A binder for the 23S rRNA N-6-methyltransferase ErmCX of Nocardioides simplex faces a mixed chemical problem: the site presents strand backbone, nonpolar side chains and charged groups close together, and each needs a different kind of partner. The structures and binding effects described here are a prediction model's presumably reasonable guesses, and none has been measured.

The target sequence is: MGAGDGALAAPLLATGATVIAVELHARRAALLRDRYGERGLRVVRCDLRELRLPARPFRVVANPPYAATTALVRLLLGSDRLVRADLVLQGGAARRLVERPPPARHVRRYRLEVVGPLPRSAFRVPPKVDSVRLRIERG

The starting minibinder, 63 residues long, is: DDDDDDDDDERWERLFELLLEEMARVAEEARARGEDPLDAMLDVLADFPPRPGVGIMVFEYED

Co-folded model of the target and the binder:
């Protein structure tokens, strides 16, 4: 059992963090569940009703798909247990969310702030627009 | 070769796997050093821009 056995998700379980892929395409979601599910990756489609937030205070970092961004922010602002979220979003979307947060049960507990532009990725598929970090933090 | 559709899917799969591998690696290294694994994973996510069809969320409990 040396290098290269593909046990990627096992180290994720060892972190004590829950890692969830939000995958909008049904066939791709099923593939990810088959490939990574027993290694600790949870996979949900963009219907965030499948997602249950932790019962204890929690932090989140995320790079949500574009279509799930507003739904995710509404879900987080609906919780009284979120300590801090850091979301990698398109700059325009993040600024709109700061200007007009979606209605949510606990929105007044939180401050939303664009923390700044993020550097372009060194990955092989560069972004078409600059990304920013949106921080949601308990006030 | 100009087989864009197949290349795009395989490219996406490789990039997603690289993202997961890098997140696992930096989280494990951060934890071993007594540093915050979520901050380390956020740095990796910052280099992997948002996409229309897939994203990753990482939750960690506060004590």
């Amino acid at each position: 059992m040396g290098a290269g056995d593909g046990a990627l998700a096992a180290p994720l379980l060892a972190t004590g963090a829950t890692v969830i892929a939000v995958e909008l395409h049904a066939r791709r979601a099923a593939l990810l569940r088959d490939r990574y599910g027993e290694r600790g990756l949870r996979v949900v489609r963009c219907d965030l009703r499948e997602l249950r937030l932790p019962a204890r205070p929690f932090r989140v970092v995320a790079n949500p798909p574009y279509a799930a961004t507003t739904a995710l922010v509404r879900l987080l602002l609906g919780s009284d247990r979120l300590v801090r979220a850091d979301l990698v979003l398109q700059g325009g979307a993040a600024r709109r969310l700061v200007e007009r947060p979606p209605p949510a049960r606990h929105v007044r507990r939180y401050r939303l702030e664009v923390v700044g532009p993020l550097p372009r990725s060194a990955f092989r598929v560069p972004p078409k627009v600059d990304s920013v970090r949106l921080r949601i933090e308990r006030g | 070769d100009d087989d864009d559709d197949d290349d795009d899917d395989e490219r996406w799969e490789r990039l997603f796997e690289l993202l997961l591998e890098e997140m696992a690696r930096v989280a494990e290294e951060a934890r071993a050093r007594g540093e915050d694994p979520l901050d380390a994973m956020l740095d990796v996510l910052a280099d992997f821009p948002p996409r229309p069809g897939v994203g990753i969320m990482v939750f960690e409990y506060e004590d």

This design lays two helices against the target and threads a strand between two target strands. It is the first template, the design on which each candidate is built and against which it is judged, until a better one replaces it.

Aspartate in place of Val58 is a probable impairment to binding. The valine, in the binder's strand, rests against target Val19 and Val61 and shares a backbone hydrogen bond with the latter. Aspartate only grazes target Ala17, Thr18 and Pro57, and the binder sits differently. This nonpolar slot probably cannot compensate for stripping water from a charge.

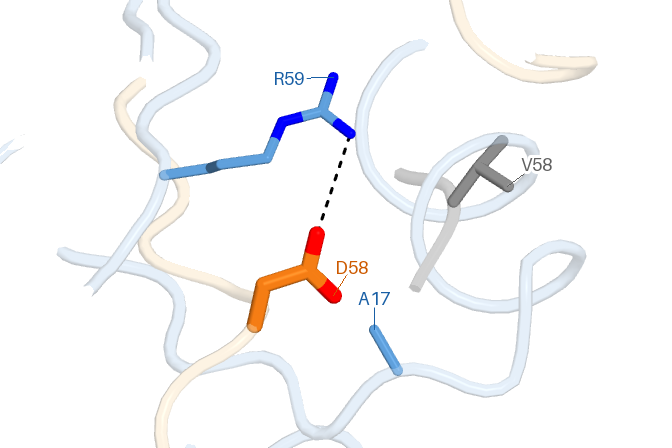
Aspartate in place of Val58 near target Ala17 and Arg59, with the old binder overlaid on the new pose (old side chain gray, new orange, target residues blue). These views use one predicted model apiece and draw its polar contacts as dashes; the text counts only contacts that most of the models share.

With glycine in place of Ala24, predicted affinity holds steady. The alanine's methyl group, on the first helix, meets target Pro11, whereas glycine only brushes target Pro11 and Leu12. Some packing on target Thr15 and Tyr66 also goes, apparently at little cost.

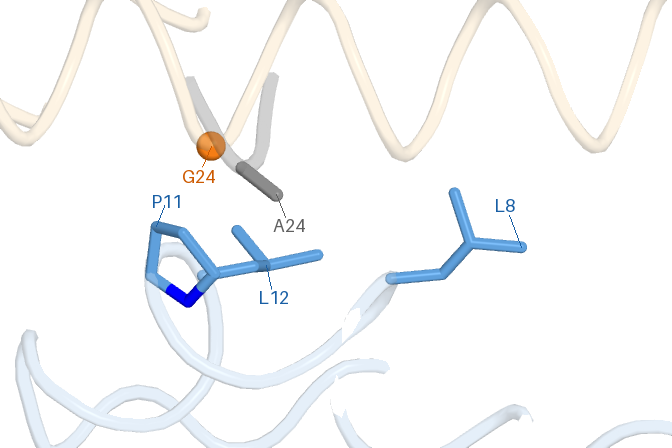
Glycine in place of Ala24, beside target Leu8, Pro11 and Leu12.

For glutamine in place of Arg11, aspartate in place of Glu17 and lysine in place of Arg51, the computed verdict is much worse binding. The first two originals skim target Val125 and Tyr36, respectively, while binder Arg51 bonds backbone to backbone with target Tyr66. The candidate cannot be placed reliably, and these few contacts neither explain the loss nor single out a culprit.

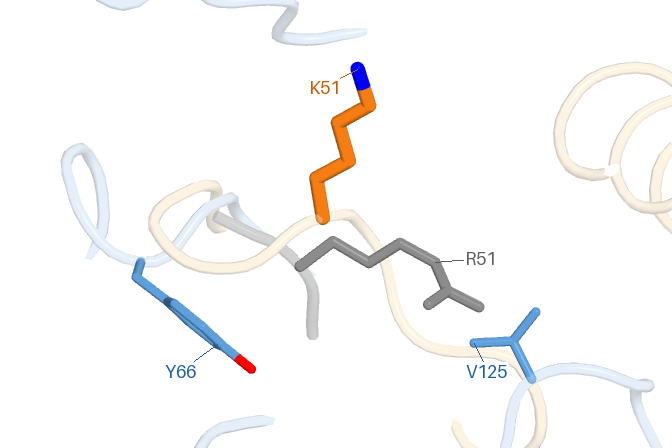
Lysine in place of Arg51, overlaid on the earlier pose, with target Tyr66 and Val125.

Relative to the template, histidine in place of Arg31 makes the modelled interaction far weaker. The arginine reaches from the first helix to lie against target Thr15 and hydrogen-bond to its backbone. With histidine, no dependable arrangement emerges; the shorter side chain may be unable to span that gap.

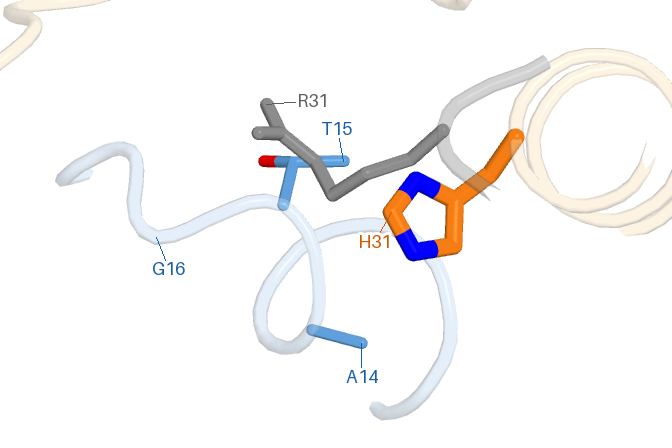
Histidine in place of Arg31, with target Ala14, Thr15 and Gly16.

There is reason to expect that methionine in place of Leu38 leaves binding neither stronger nor weaker. From the second helix, both side chains touch target Arg59 and Val61, and methionine also reaches target Val60. Either nonpolar shape seems adequate, and the template keeps leucine.

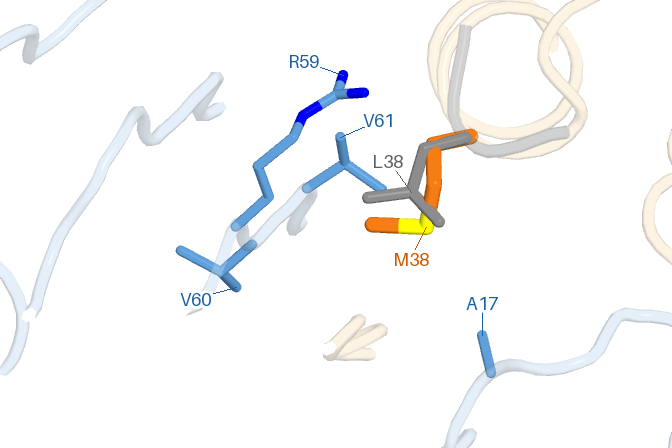
Methionine in place of Leu38, among target Ala17, Arg59, Val60 and Val61.

Together, phenylalanine in place of Leu42, leucine in place of Val58 and leucine in place of Glu60 push predicted binding upward. The ring keeps the old contacts with target Val61, Asp86 and Arg133 and adds Leu87, Val88 and Leu118. Binder Leu58 retains the valine's partners, while binder Leu60 keeps a backbone bond to target Arg59 and gains target Ala17. Broader nonpolar burial plausibly outweighs some lost packing along the first helix, though no single substitution can take the credit. All three enter the template.

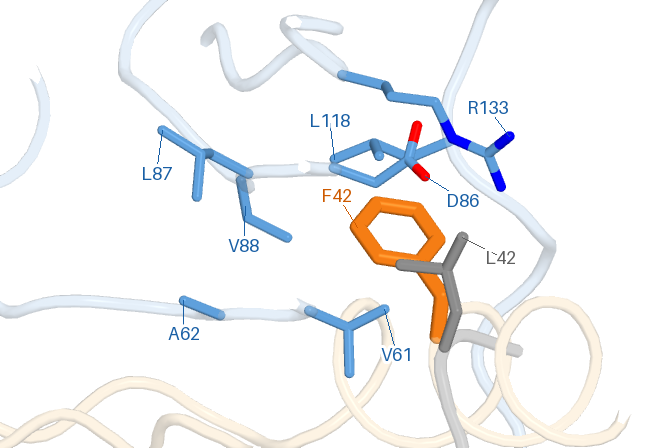
Phenylalanine in place of Leu42, with target Val61, Ala62, Asp86, Leu87, Val88, Leu118 and Arg133.

Proline in place of Met57 is predicted to be a severe impairment. The methionine pairs its backbone with target Ile20 and nestles among target Ile20, Val22, Leu51, Ala62 and Leu72. The proline candidate has no convincing fit. Proline lacks an amide hydrogen and has little reach, so it probably spoils both pairing and packing.

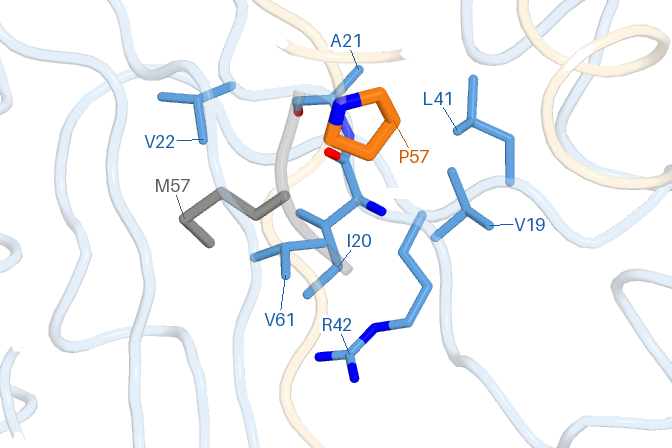
Proline in place of Met57, overlaid on the earlier pose, with target Val19 through Val22, Leu41, Arg42 and Val61.

With tryptophan in place of Phe42, glutamine in place of Leu45 and valine in place of Asp47, expected affinity drops sharply. In the template, Phe42 covers its broad patch, Leu45 lies on target Val61 through Asn63, and Asp47 hydrogen-bonds to target Ser121 through Phe123. The candidate's position is too uncertain to assign contacts. Excess bulk, buried polarity and lost hydrogen bonds are all possible causes.

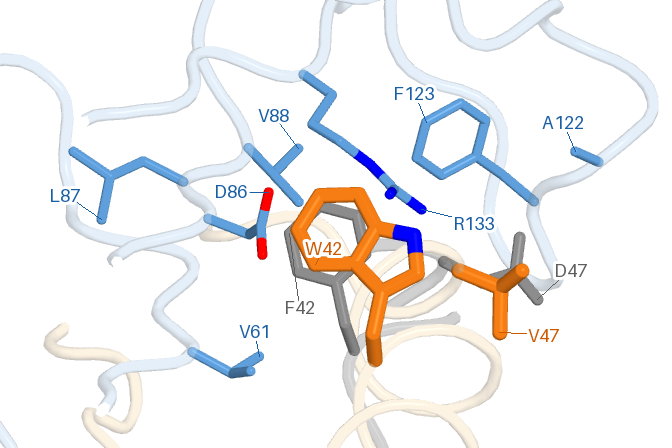
Tryptophan in place of Phe42 and valine in place of Asp47, with target Val61, Asp86 through Val88, Ala122, Phe123 and Arg133.

For phenylalanine in place of Val54, the computed verdict is improved binding. At the start of the binder's strand, valine meets only target Glu23, while the ring also reaches target Ala21 and Leu32. Covering this extra nonpolar surface likely more than repays a lost salt bridge between binder Arg51 and target Glu23. Phe54 joins the template.

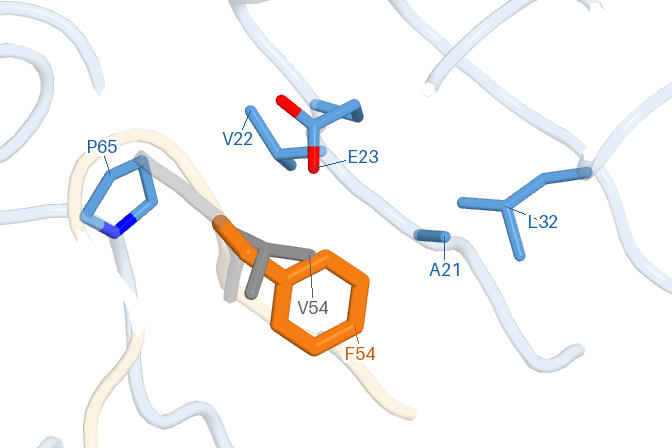
Phenylalanine in place of Val54, with target Ala21 through Glu23, Leu32 and Pro65.

Compared with the template, aspartate in place of Glu21 leaves the modelled interaction about as strong. The glutamate has no consistent partner here, and aspartate scarcely reaches target Pro11. Shortening a peripheral acid seems to matter little, and glutamate stays.

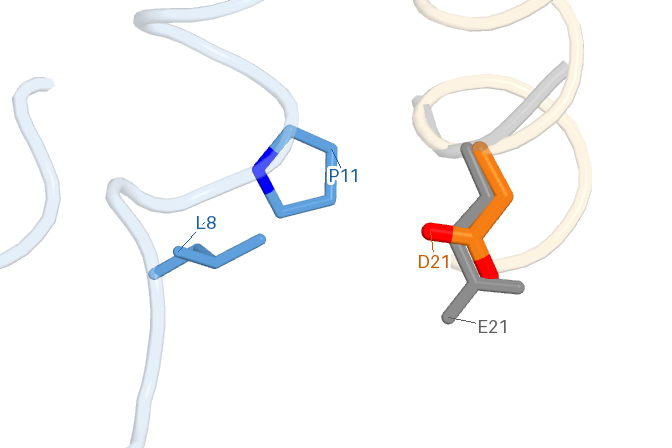
Aspartate in place of Glu21, near target Leu8 and Pro11.

Tyrosine in place of Leu45 can be expected to make binding far weaker. Tyrosine still touches target Val61 and Asn63 but loses the leucine's contact with target Ala62 and its backbone bond to target Asn63. The binder shifts, rearranging the contacts of its first helix. The space probably suits a compact aliphatic group better than a long ring with a polar tip.

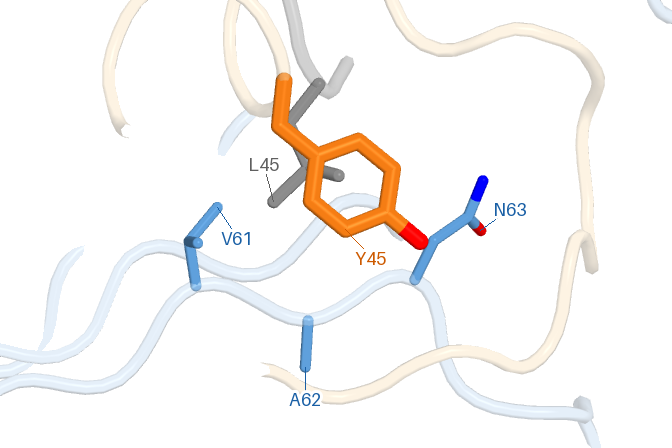
Tyrosine in place of Leu45, with target Val61, Ala62 and Asn63.

Arginine in place of Glu17 basically leaves predicted binding where it is. The glutamate hydrogen-bonds to target Tyr36, whereas arginine leans on target Leu8. Binder Glu13 takes up a bond to that tyrosine, which may explain why the charge reversal is tolerated. The template is unchanged.

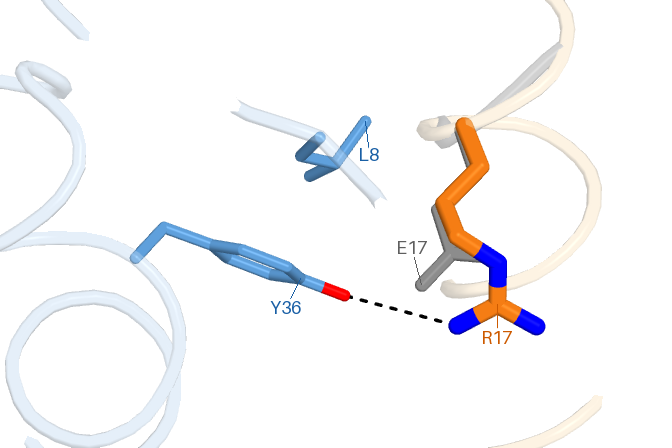
Arginine in place of Glu17, with target Leu8 and Tyr36.

Isoleucine in place of Phe59 is a probable improvement in computed binding. It preserves the backbone bond to target Thr18 and the contacts with target Ile20 and Pro54, while trading target Leu51, Leu53 and Val60 for Phe58. Those contacts alone do not explain the gain, but isoleucine's branched shape favors strands and may seat this segment better. Ile59 is carried forward.

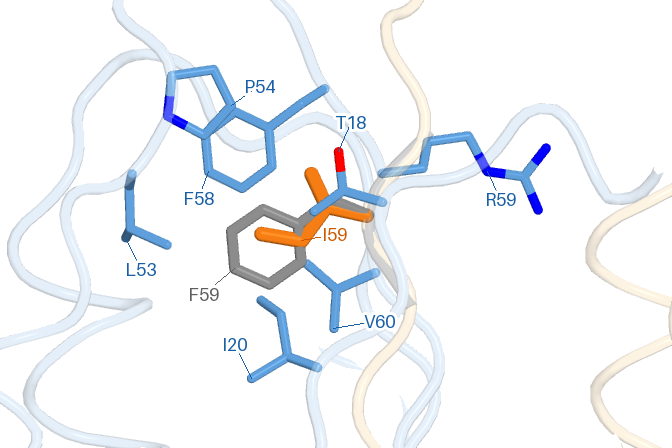
Isoleucine in place of Phe59, with target Thr18, Ile20, Leu53, Pro54 and Phe58 through Val60.

With leucine in place of Glu28, isoleucine in place of Phe54 and proline in place of Tyr61, predicted affinity goes down. Binder position 28 still meets target Ala14, but the isoleucine gives up target Ala21 and Leu32. The proline loses the tyrosine's packing on target Pro54 and Arg56 and makes only glancing contacts. Either strand substitution could plausibly account for the decline.

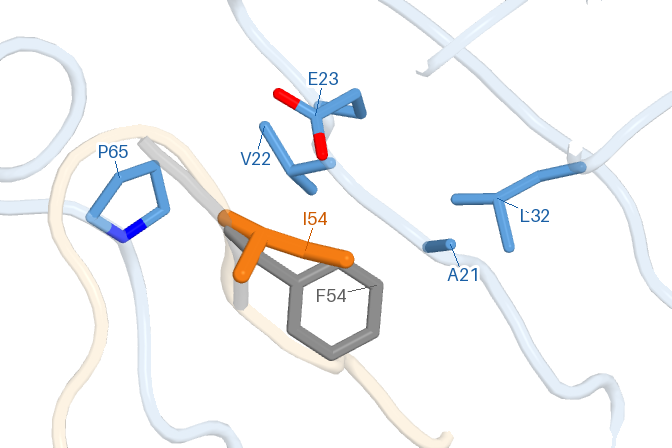
Isoleucine in place of Phe54, with target Ala21 through Glu23, Leu32 and Pro65.

For leucine in place of Glu28 alone, the computed verdict is steady binding. Both side chains rest on target Ala14, and glutamate is retained. This suggests that the preceding loss comes from binder position 54, position 61 or both.

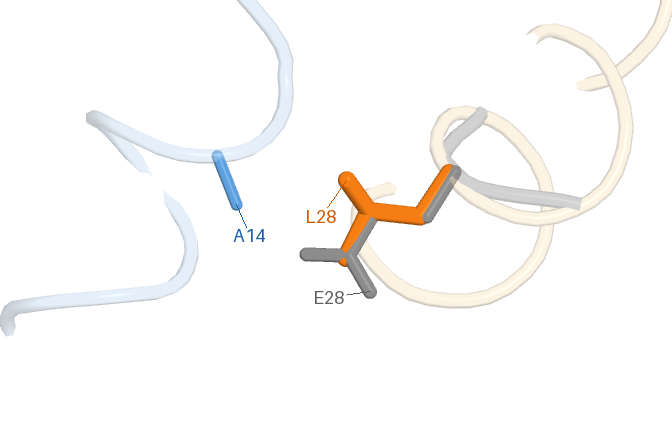
Leucine in place of Glu28, beside target Ala14.

Relative to the template, glutamine in place of Glu10, valine in place of Ala46 and glutamine in place of Tyr61 make the modelled interaction neither stronger nor weaker. Before and after, binder position 10 has no regular partner, position 46 touches target Leu118, and position 61 touches target Pro54 and Arg56. That last patch apparently does not require a ring. None of the three is adopted.

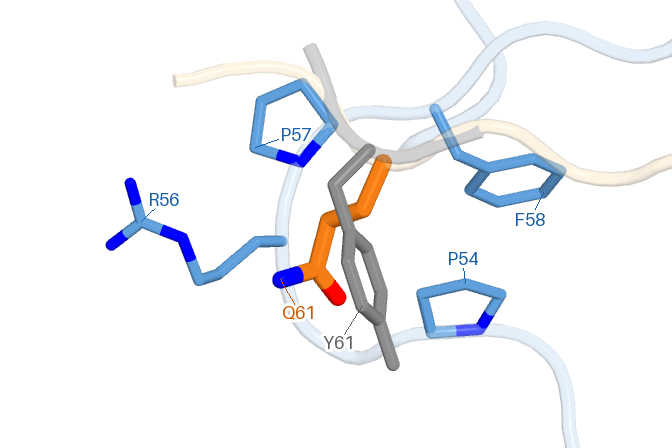
Glutamine in place of Tyr61, with target Pro54, Arg56, Pro57 and Phe58.

There is reason to expect that arginine in place of Met23 makes binding much weaker. Methionine only grazes target Thr15, and arginine lightly brushes target Leu12, Thr15 and Ala17. Yet the binder moves, losing packing elsewhere on target Leu12, Leu87 and Phe123. The direct contacts explain little; perhaps the charge disturbs how the binder's helices sit.

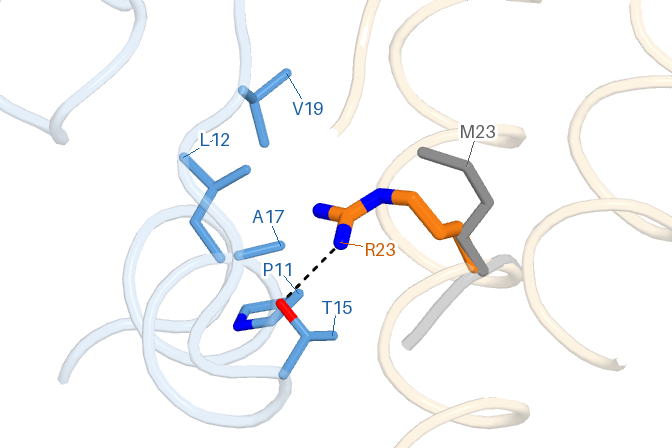
Arginine in place of Met23, with target Pro11, Leu12, Thr15, Ala17 and Val19.

The best design overall carries Phe42, Phe54, Leu58, Ile59 and Leu60. It is predicted to bind far better than the starting design, with a confidently modelled interface.

Its sequence is: DDDDDDDDDERWERLFELLLEEMARVAEEARARGEDPLDAMFDVLADFPPRPGFGIMLILYED

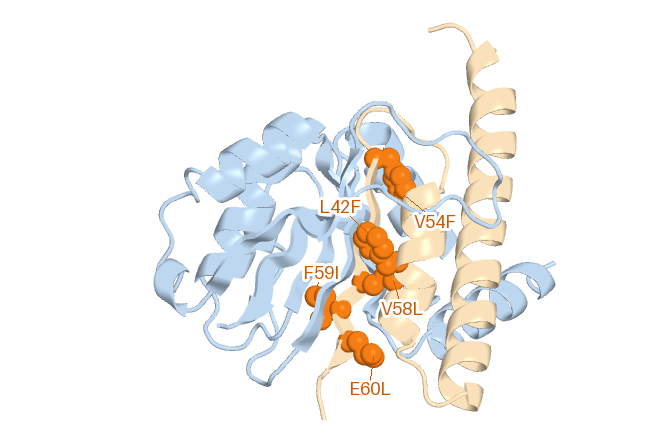
The whole final complex, with the target pale blue, the binder pale orange and side chains that differ from the start as orange spheres.

For this target, the predictions favor a binder strand that pairs its backbone on both sides and presents nonpolar side chains: an aromatic ring at 54, methionine at 57, an aliphatic group at 58 and isoleucine over phenylalanine at 59. On the binder's second helix they favor leucine at 45 and a broad nonpolar face at 42, although Phe42 is supported only jointly with Leu58 and Leu60. Polar contacts frame this core, with binder Arg31 bonding to target backbone, binder Asp47 to target Ser121, and the untested binder Asp36 and Asp39 pairing with target Arg59 and Arg84.

Binder positions 10, 17, 21, 24, 28, 38, 46 and 61 each tolerate at least one alternative without predicted gain. The predictions argue against aspartate at 58, proline in the strand (most clearly at 57), tyrosine at 45, histidine at 31 and arginine at 23, where even a position with little direct contact can unsettle the modelled complex.